Scientist: This site mixes exposed hydrophobic side chains with acidic helix residues and basic loop residues. How does a nanobody cover the greasy parts without stranding a charge? The target is a DUF2533 family protein from Bacillaceae.

Target sequence: MSVHQAISGQIEKRLLKEKEFLALDLRREEAIEETLTQAKKDPGEISVQRINQITKEMNQIAAQYRFPQRKNVTKEMIQSYINRKS

Starting nanobody: QVQLVESGGGLVQAGGSLTLSCVASGRALRLYAMGWFRQAPGKEREFVAAISTSGRSTNYADSVKGRFTISRDDAKNTVYLQMNSLKPEETAVYYCAANTFSPYATDSSQYDYWGQGTQVTVSS

Structure prediction before any mutation:
Amino acid sequence: MSVHQAISGQIEKRLLKEKEFLALDLRREEAIEETLTQAKKDPGEISVQRINQITKEMNQIAAQYRFPQRKNVTKEMIQSYINRKS
Amino acid sequence: QVQLVESGGGLVQAGGSLTLSCVASGRALRLYAMGWFRQAPGKEREFVAAISTSGRSTNYADSVKGRFTISRDDAKNTVYLQMNSLKPEETAVYYCAANTFSPYATDSSQYDYWGQGTQVTVSS
């Protein structure tokens, strides 16, 4: 395997991991939207666990490939958002 | 480190339109959620619009819904704010910002990187 071929393989792996990271980010977006919808129906039953499980997976990839870390979503952030819309 | 530079501000008559641009350097915009804020003289900086990393989700302040459109072109490393039917009260410095949270981040403290701003003046 040439040095050129080894470098090309590393670039391809990074590009695949970026796609994986962005696919997880879309799932995280969907989880946030679902959480917002449910919180409007039942403000006393806000859970951010699904969102933050995806955040954790994303941050494992980000640490390996130096992508930007995602911040955890808190119940307070969800409540604050739905209160502004109400 | 990502650096953000806004452009496209200027003077426009009420009812007119303007497109703001925000160009990033240092890192690829495709990895960030992006937002626009504005600050009028003597007022606090306020949220205008945000777009998710994927471009699929957008969030707008109620005052601009239906008139403003945020968009992104990751190939050009640029975020846009199309502003239609402008009102005099929308005179402000407009700031581009990046965050790693979501397009539902409406507080300025949730944004990590900021541009220096571009002035928009809407005359009667």

Colleague: All the structures and outcomes here are computed, not measured. Numbering runs sequentially along each chain, without an antibody scheme. Each mutant is built on, and compared with, the best binder so far, the reference.

Scientist: Would S54E, Y104H and Q110E together hurt how this binder sticks?

Colleague: No, they should help, by prediction, and this becomes the reference. In CDR3, His104 gives up tyrosine's packing on target Ile32 but hydrogen-bonds to Glu29 as well as Glu33. Glu110 bonds to target Lys71 and Tyr81, where glutamine only grazed the surface. In CDR2, Glu54 trades a bond to target Glu29 for packing on Leu22. No single mutation can take the credit.

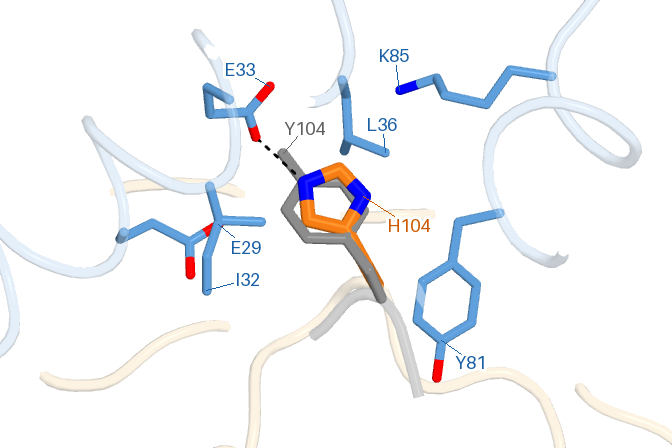
Y104H near target Glu29, Glu33 and Tyr81, with the old side chain gray, the new one orange and target residues blue. Each close-up shows one of several predicted models, with close polar atoms joined by dashes; some don't hold up in repeat predictions, and the text doesn't count them.

Scientist: Categorise L31M with R56W: affinity-enhancing, reducing or neutral?

Colleague: Predicted neutral, so the reference stays. Met31 in CDR1 keeps most of leucine's contacts, including target Phe21, Phe67 and Pro68. Trp56 lies against target Leu26 as arginine does, suggesting that contact needs no charge.

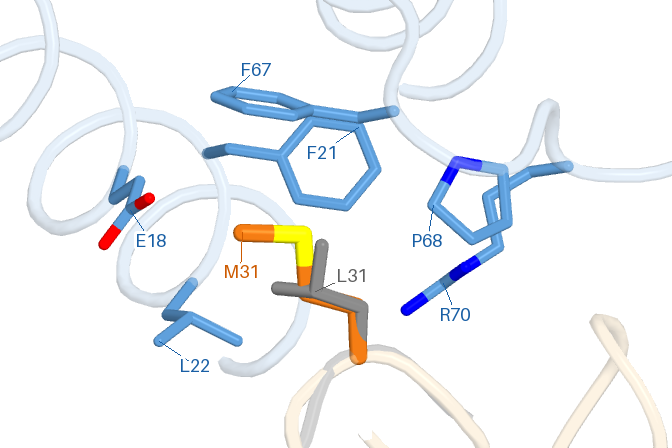
L31M beside target Phe21, Phe67 and Pro68.

Scientist: Would S102R with D112G be a step backward?

Colleague: Yes, predicted binding worsens sharply, with no reliable pose. In the reference, Ser102 lightly brushes target Glu29 and Ile32, while Asp112 forms a salt bridge with Lys71. Arginine may not fit, and glycine cannot make that bridge, but the effects are inseparable here.

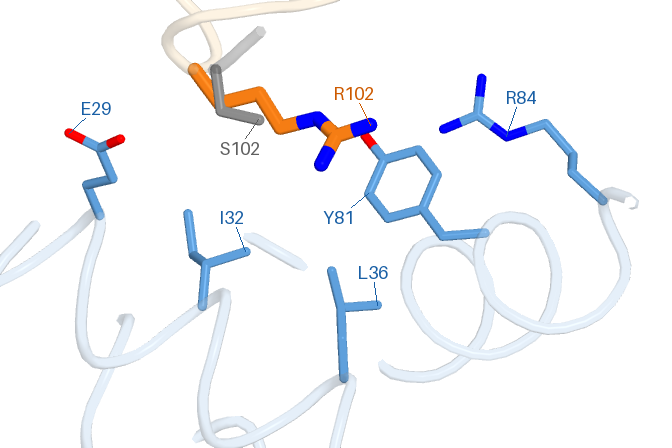
S102R near target Glu29, Ile32 and Tyr81.

Scientist: What would you expect from E54S, F101L and H104Y?

Colleague: Expect roughly unchanged binding, and we keep the reference. Ser54 regains target Glu29, and Tyr104 regains Ile32 while bonding to Glu33. Leu101 keeps the backbone bond to target Arg28 and packs on Lys71 and Met77, losing Val73 and Tyr81. Two earlier mutations are undone, which hints that Glu110 matters, though Leu101 could be compensating.

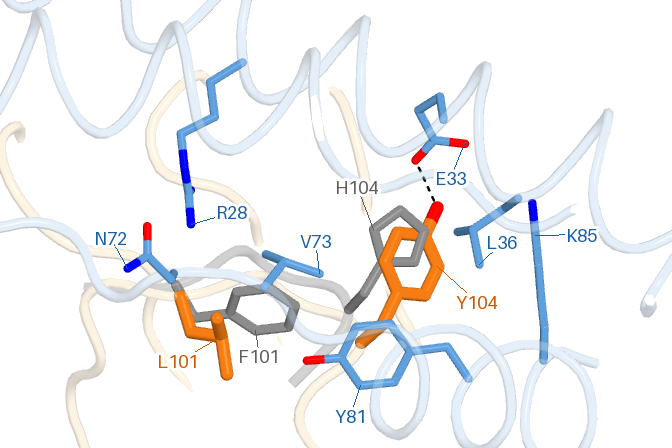
H104Y and F101L with target Arg28, Glu33, Val73 and Tyr81.

Scientist: Does E54R hurt binding?

Colleague: Yes, it is predicted to hurt. Both side chains pack on target Leu22, but the binder's Thr100 loses its contacts with target Gln69 and Arg70, despite gains elsewhere. Reversing the charge may unsettle how the loops sit.

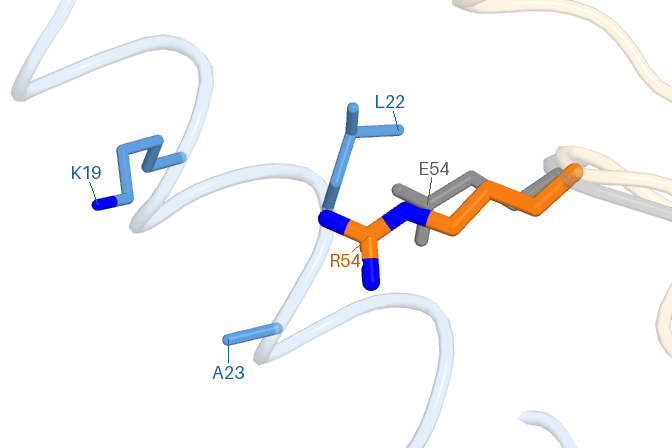
E54R beside target Lys19, Leu22 and Ala23.

Scientist: Evaluate the effect of E54S, R56G and H104F.

Colleague: Predicted affinity drops steeply. Ser54 bonds to target Glu29 again, but Gly56 loses Leu26. Phe104 packs well yet cannot hydrogen-bond to target Glu33, as histidine and tyrosine do. Since Ser54 appears in a neutral mutant, I suspect the other two.

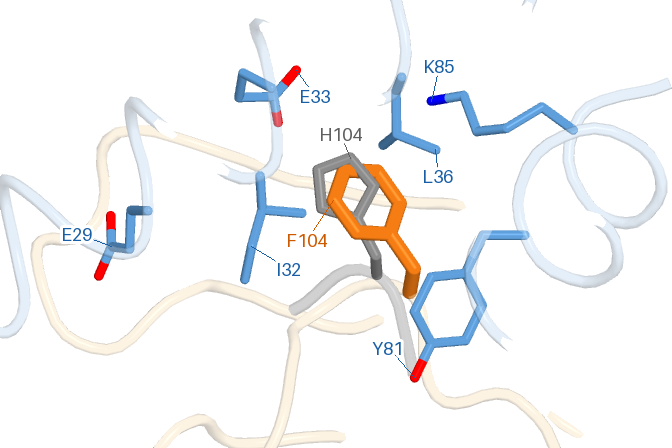
H104F among target Ile32, Glu33, Leu36 and Tyr81.

Scientist: Would T106E hurt how it sticks?

Colleague: No, the prediction shows no real effect, so it is left out. Threonine's hydrogen bond to target Arg84 becomes a salt bridge, while binder His104 loses its bond to Glu29. These may cancel.

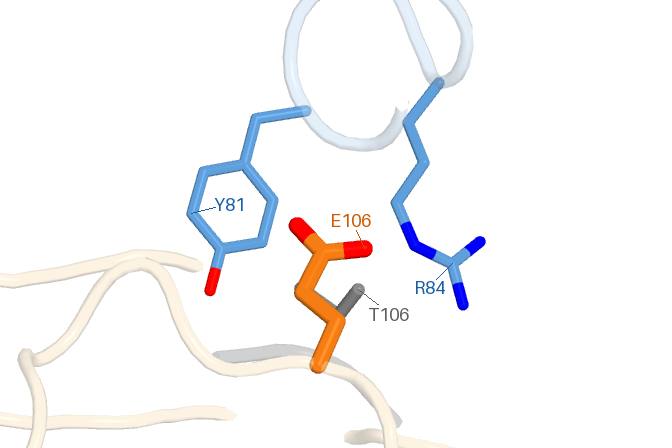
T106E near target Tyr81 and Arg84.

Scientist: How would you categorise A28S with P103A?

Colleague: Affinity-enhancing in the model, and it becomes the reference. Binder position 28 makes no lasting contact either way. Pro103 only packs on target Glu29, whereas Ala103 forms a backbone hydrogen bond to it. Proline lacks an amide hydrogen to donate, so this is a plausible cause, though not an isolated one.

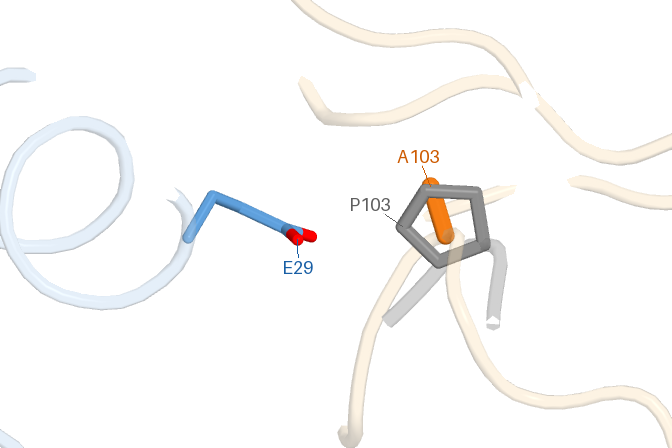
P103A beside target Glu29.

Scientist: Would L31S with A105K be a step backward?

Colleague: Yes, a large one by prediction, leaving no dependable pose. Leu31 covers target Phe21, Leu22, Phe67 and Pro68, which small, polar serine probably cannot do. Lys105 also adds bulk and charge where alanine just skims target Tyr81.

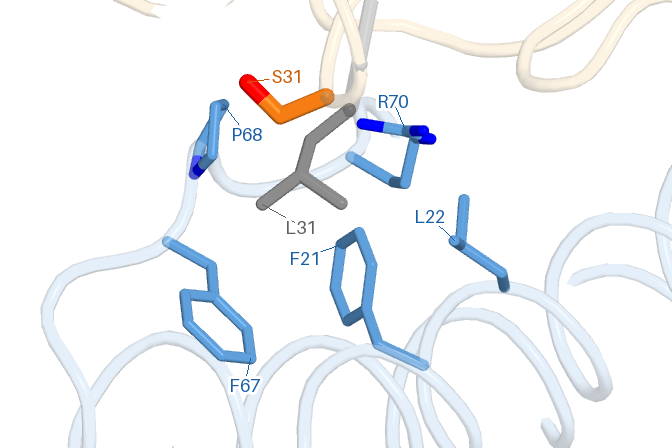
L31S laid onto the reference pose, near target Phe21, Leu22, Phe67 and Pro68.

Scientist: What would you expect from S57T, F101S and S102I?

Colleague: Expect much weaker binding. Ser101 keeps the backbone bond to target Arg28 but loses all of phenylalanine's packing. Ile102 swaps the hydrogen bond that Ser102 now makes to target Glu29 for packing on Ile32 and Tyr81. Thr57 loses only a marginal contact, so the CDR3 changes look more responsible.

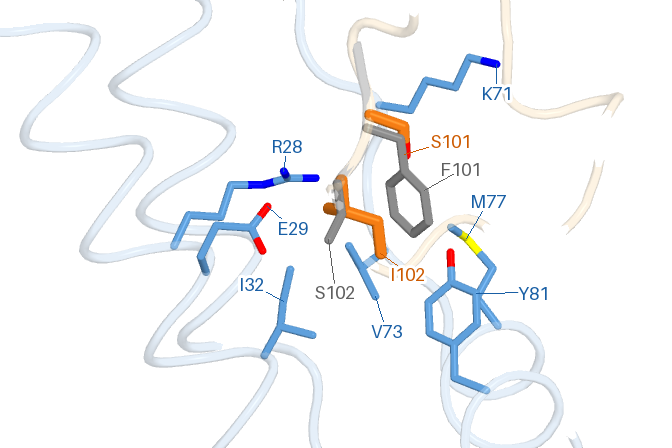
F101S and S102I with target Arg28, Glu29, Ile32 and Tyr81.

Scientist: Does T100I with T106S hurt binding?

Colleague: Yes, badly in the prediction, and the pose shifts. Ile100 has no hydroxyl to bond to the backbone of target Gln69, and it packs on Ile32 instead, keeping a backbone bond to Lys71. Ser106 loses target Arg84. Thr100's hydroxyl may help hold CDR3 in register.

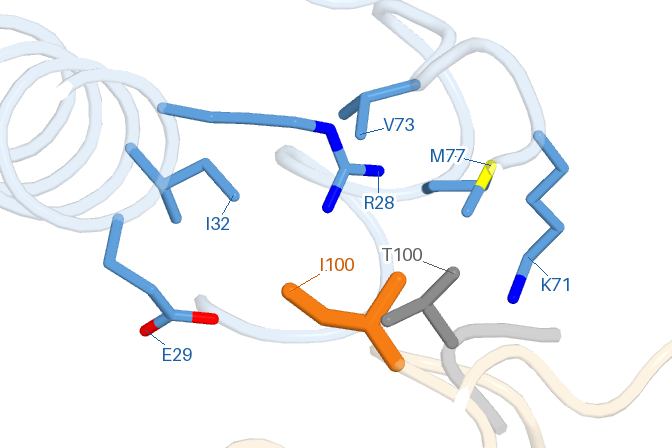
T100I with the old binder laid onto the new pose, near target Ile32, Lys71 and Val73.

Scientist: Evaluate L31F.

Colleague: No discernible effect on predicted affinity, so leucine stays. Phenylalanine keeps leucine's contacts and adds target Glu18. That patch seems to accept several large hydrophobic side chains without rewarding extra bulk.

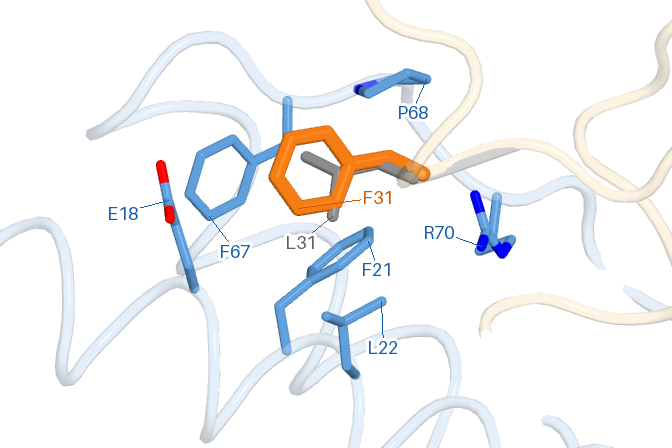
L31F among target Glu18, Phe21, Phe67 and Pro68.

Scientist: Would D112E hurt how it sticks?

Colleague: No real effect is predicted, and the reference stands. The longer acid loses the salt bridge to target Lys71, so that bridge looks dispensable. This shifts suspicion for the S102R and D112G result toward arginine, although glycine could also loosen the loop.

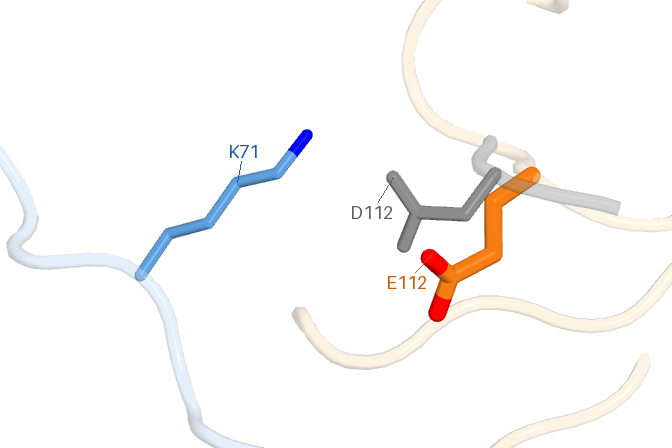
D112E near target Lys71.

Scientist: Categorise F101I.

Colleague: Predicted affinity-enhancing, and it becomes the reference. Isoleucine retains target Arg28 and Lys71 but gives up Val73, Met77 and Tyr81. Elsewhere, binder Arg30, Ser57 and Thr100 gain packing, while Thr106 loses its hydrogen bond. The local contacts do not explain the improvement; perhaps a compact, branched side chain lets the loops settle better.

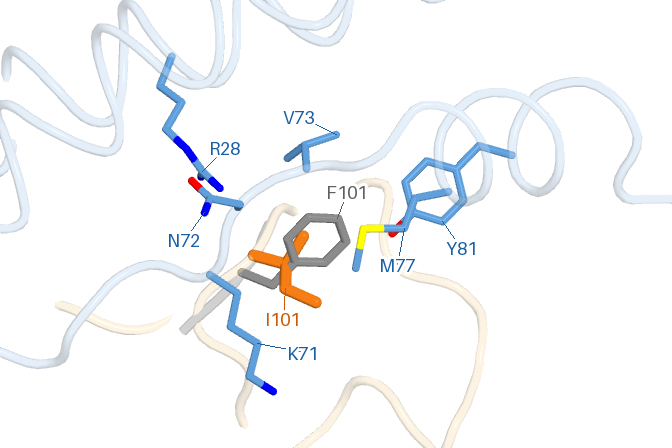
F101I with target Arg28, Lys71, Val73 and Met77.

Scientist: Would Y32F be a step backward?

Colleague: No, more like standing still in the model, so tyrosine stays. Either ring rests on target Pro68, so the hydroxyl appears unnecessary.

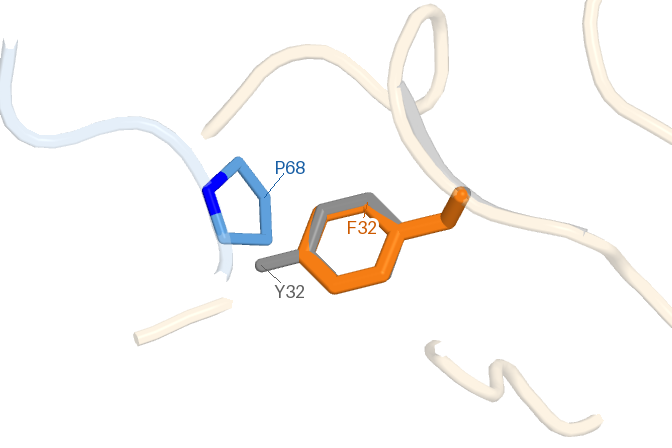
Y32F beside target Pro68.

Scientist: What would you expect from T53D with S102A?

Colleague: Expect far weaker binding, with no trustworthy pose. In the reference, Thr53 hydrogen-bonds to target Asp25, and Ser102 to Glu29. Aspartate would put acid against acid, and alanine removes a donor, so either could be responsible.

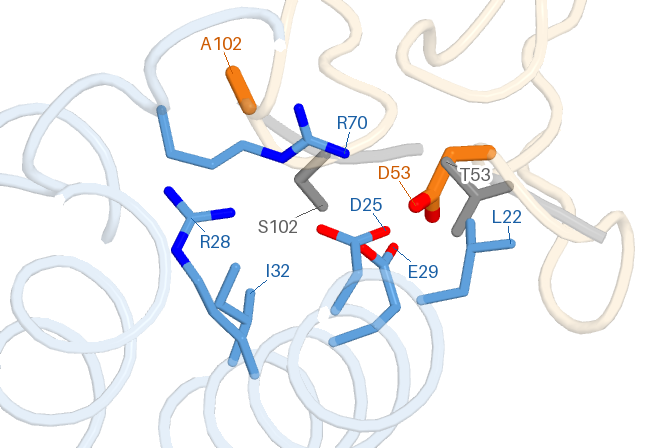
T53D and S102A laid onto the reference pose, near target Asp25, Glu29 and Arg70.

Scientist: Which design comes out best overall?

Colleague: The one carrying A28S, S54E, F101I, P103A, Y104H and Q110E. It is predicted to bind far better than the start, with a confidently modelled interface.

Final sequence: QVQLVESGGGLVQAGGSLTLSCVASGRSLRLYAMGWFRQAPGKEREFVAAISTEGRSTNYADSVKGRFTISRDDAKNTVYLQMNSLKPEETAVYYCAANTISAHATDSSEYDYWGQGTQVTVSS

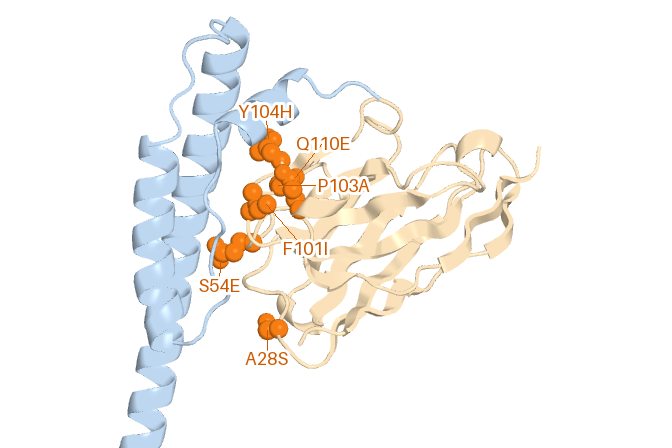
The whole final complex, with the target pale blue, the binder pale orange and side chains that differ from the start as orange spheres.

Scientist: So what does this target want from a binder?

Colleague: The predictions favor a large hydrophobic residue at binder position 31, over target Phe21, Phe67 and Pro68, and isoleucine at 101. They favor hydrogen-bond donors facing the target's acids: Thr53 for Asp25, Ser102 and the Ala103 backbone for Glu29, and histidine or tyrosine at 104 for Glu33. Binder Thr100 and Glu110 hold the target loop around Gln69 and Lys71, while position 56 covers Leu26. Salt bridges from 106 and 112 appear optional.

Avoid arginine at binder position 54. With less certainty, since they come in combinations, avoid serine at 31 or 101, glycine at 56, an acid at 53, and losing the donors at 100, 102 or 104.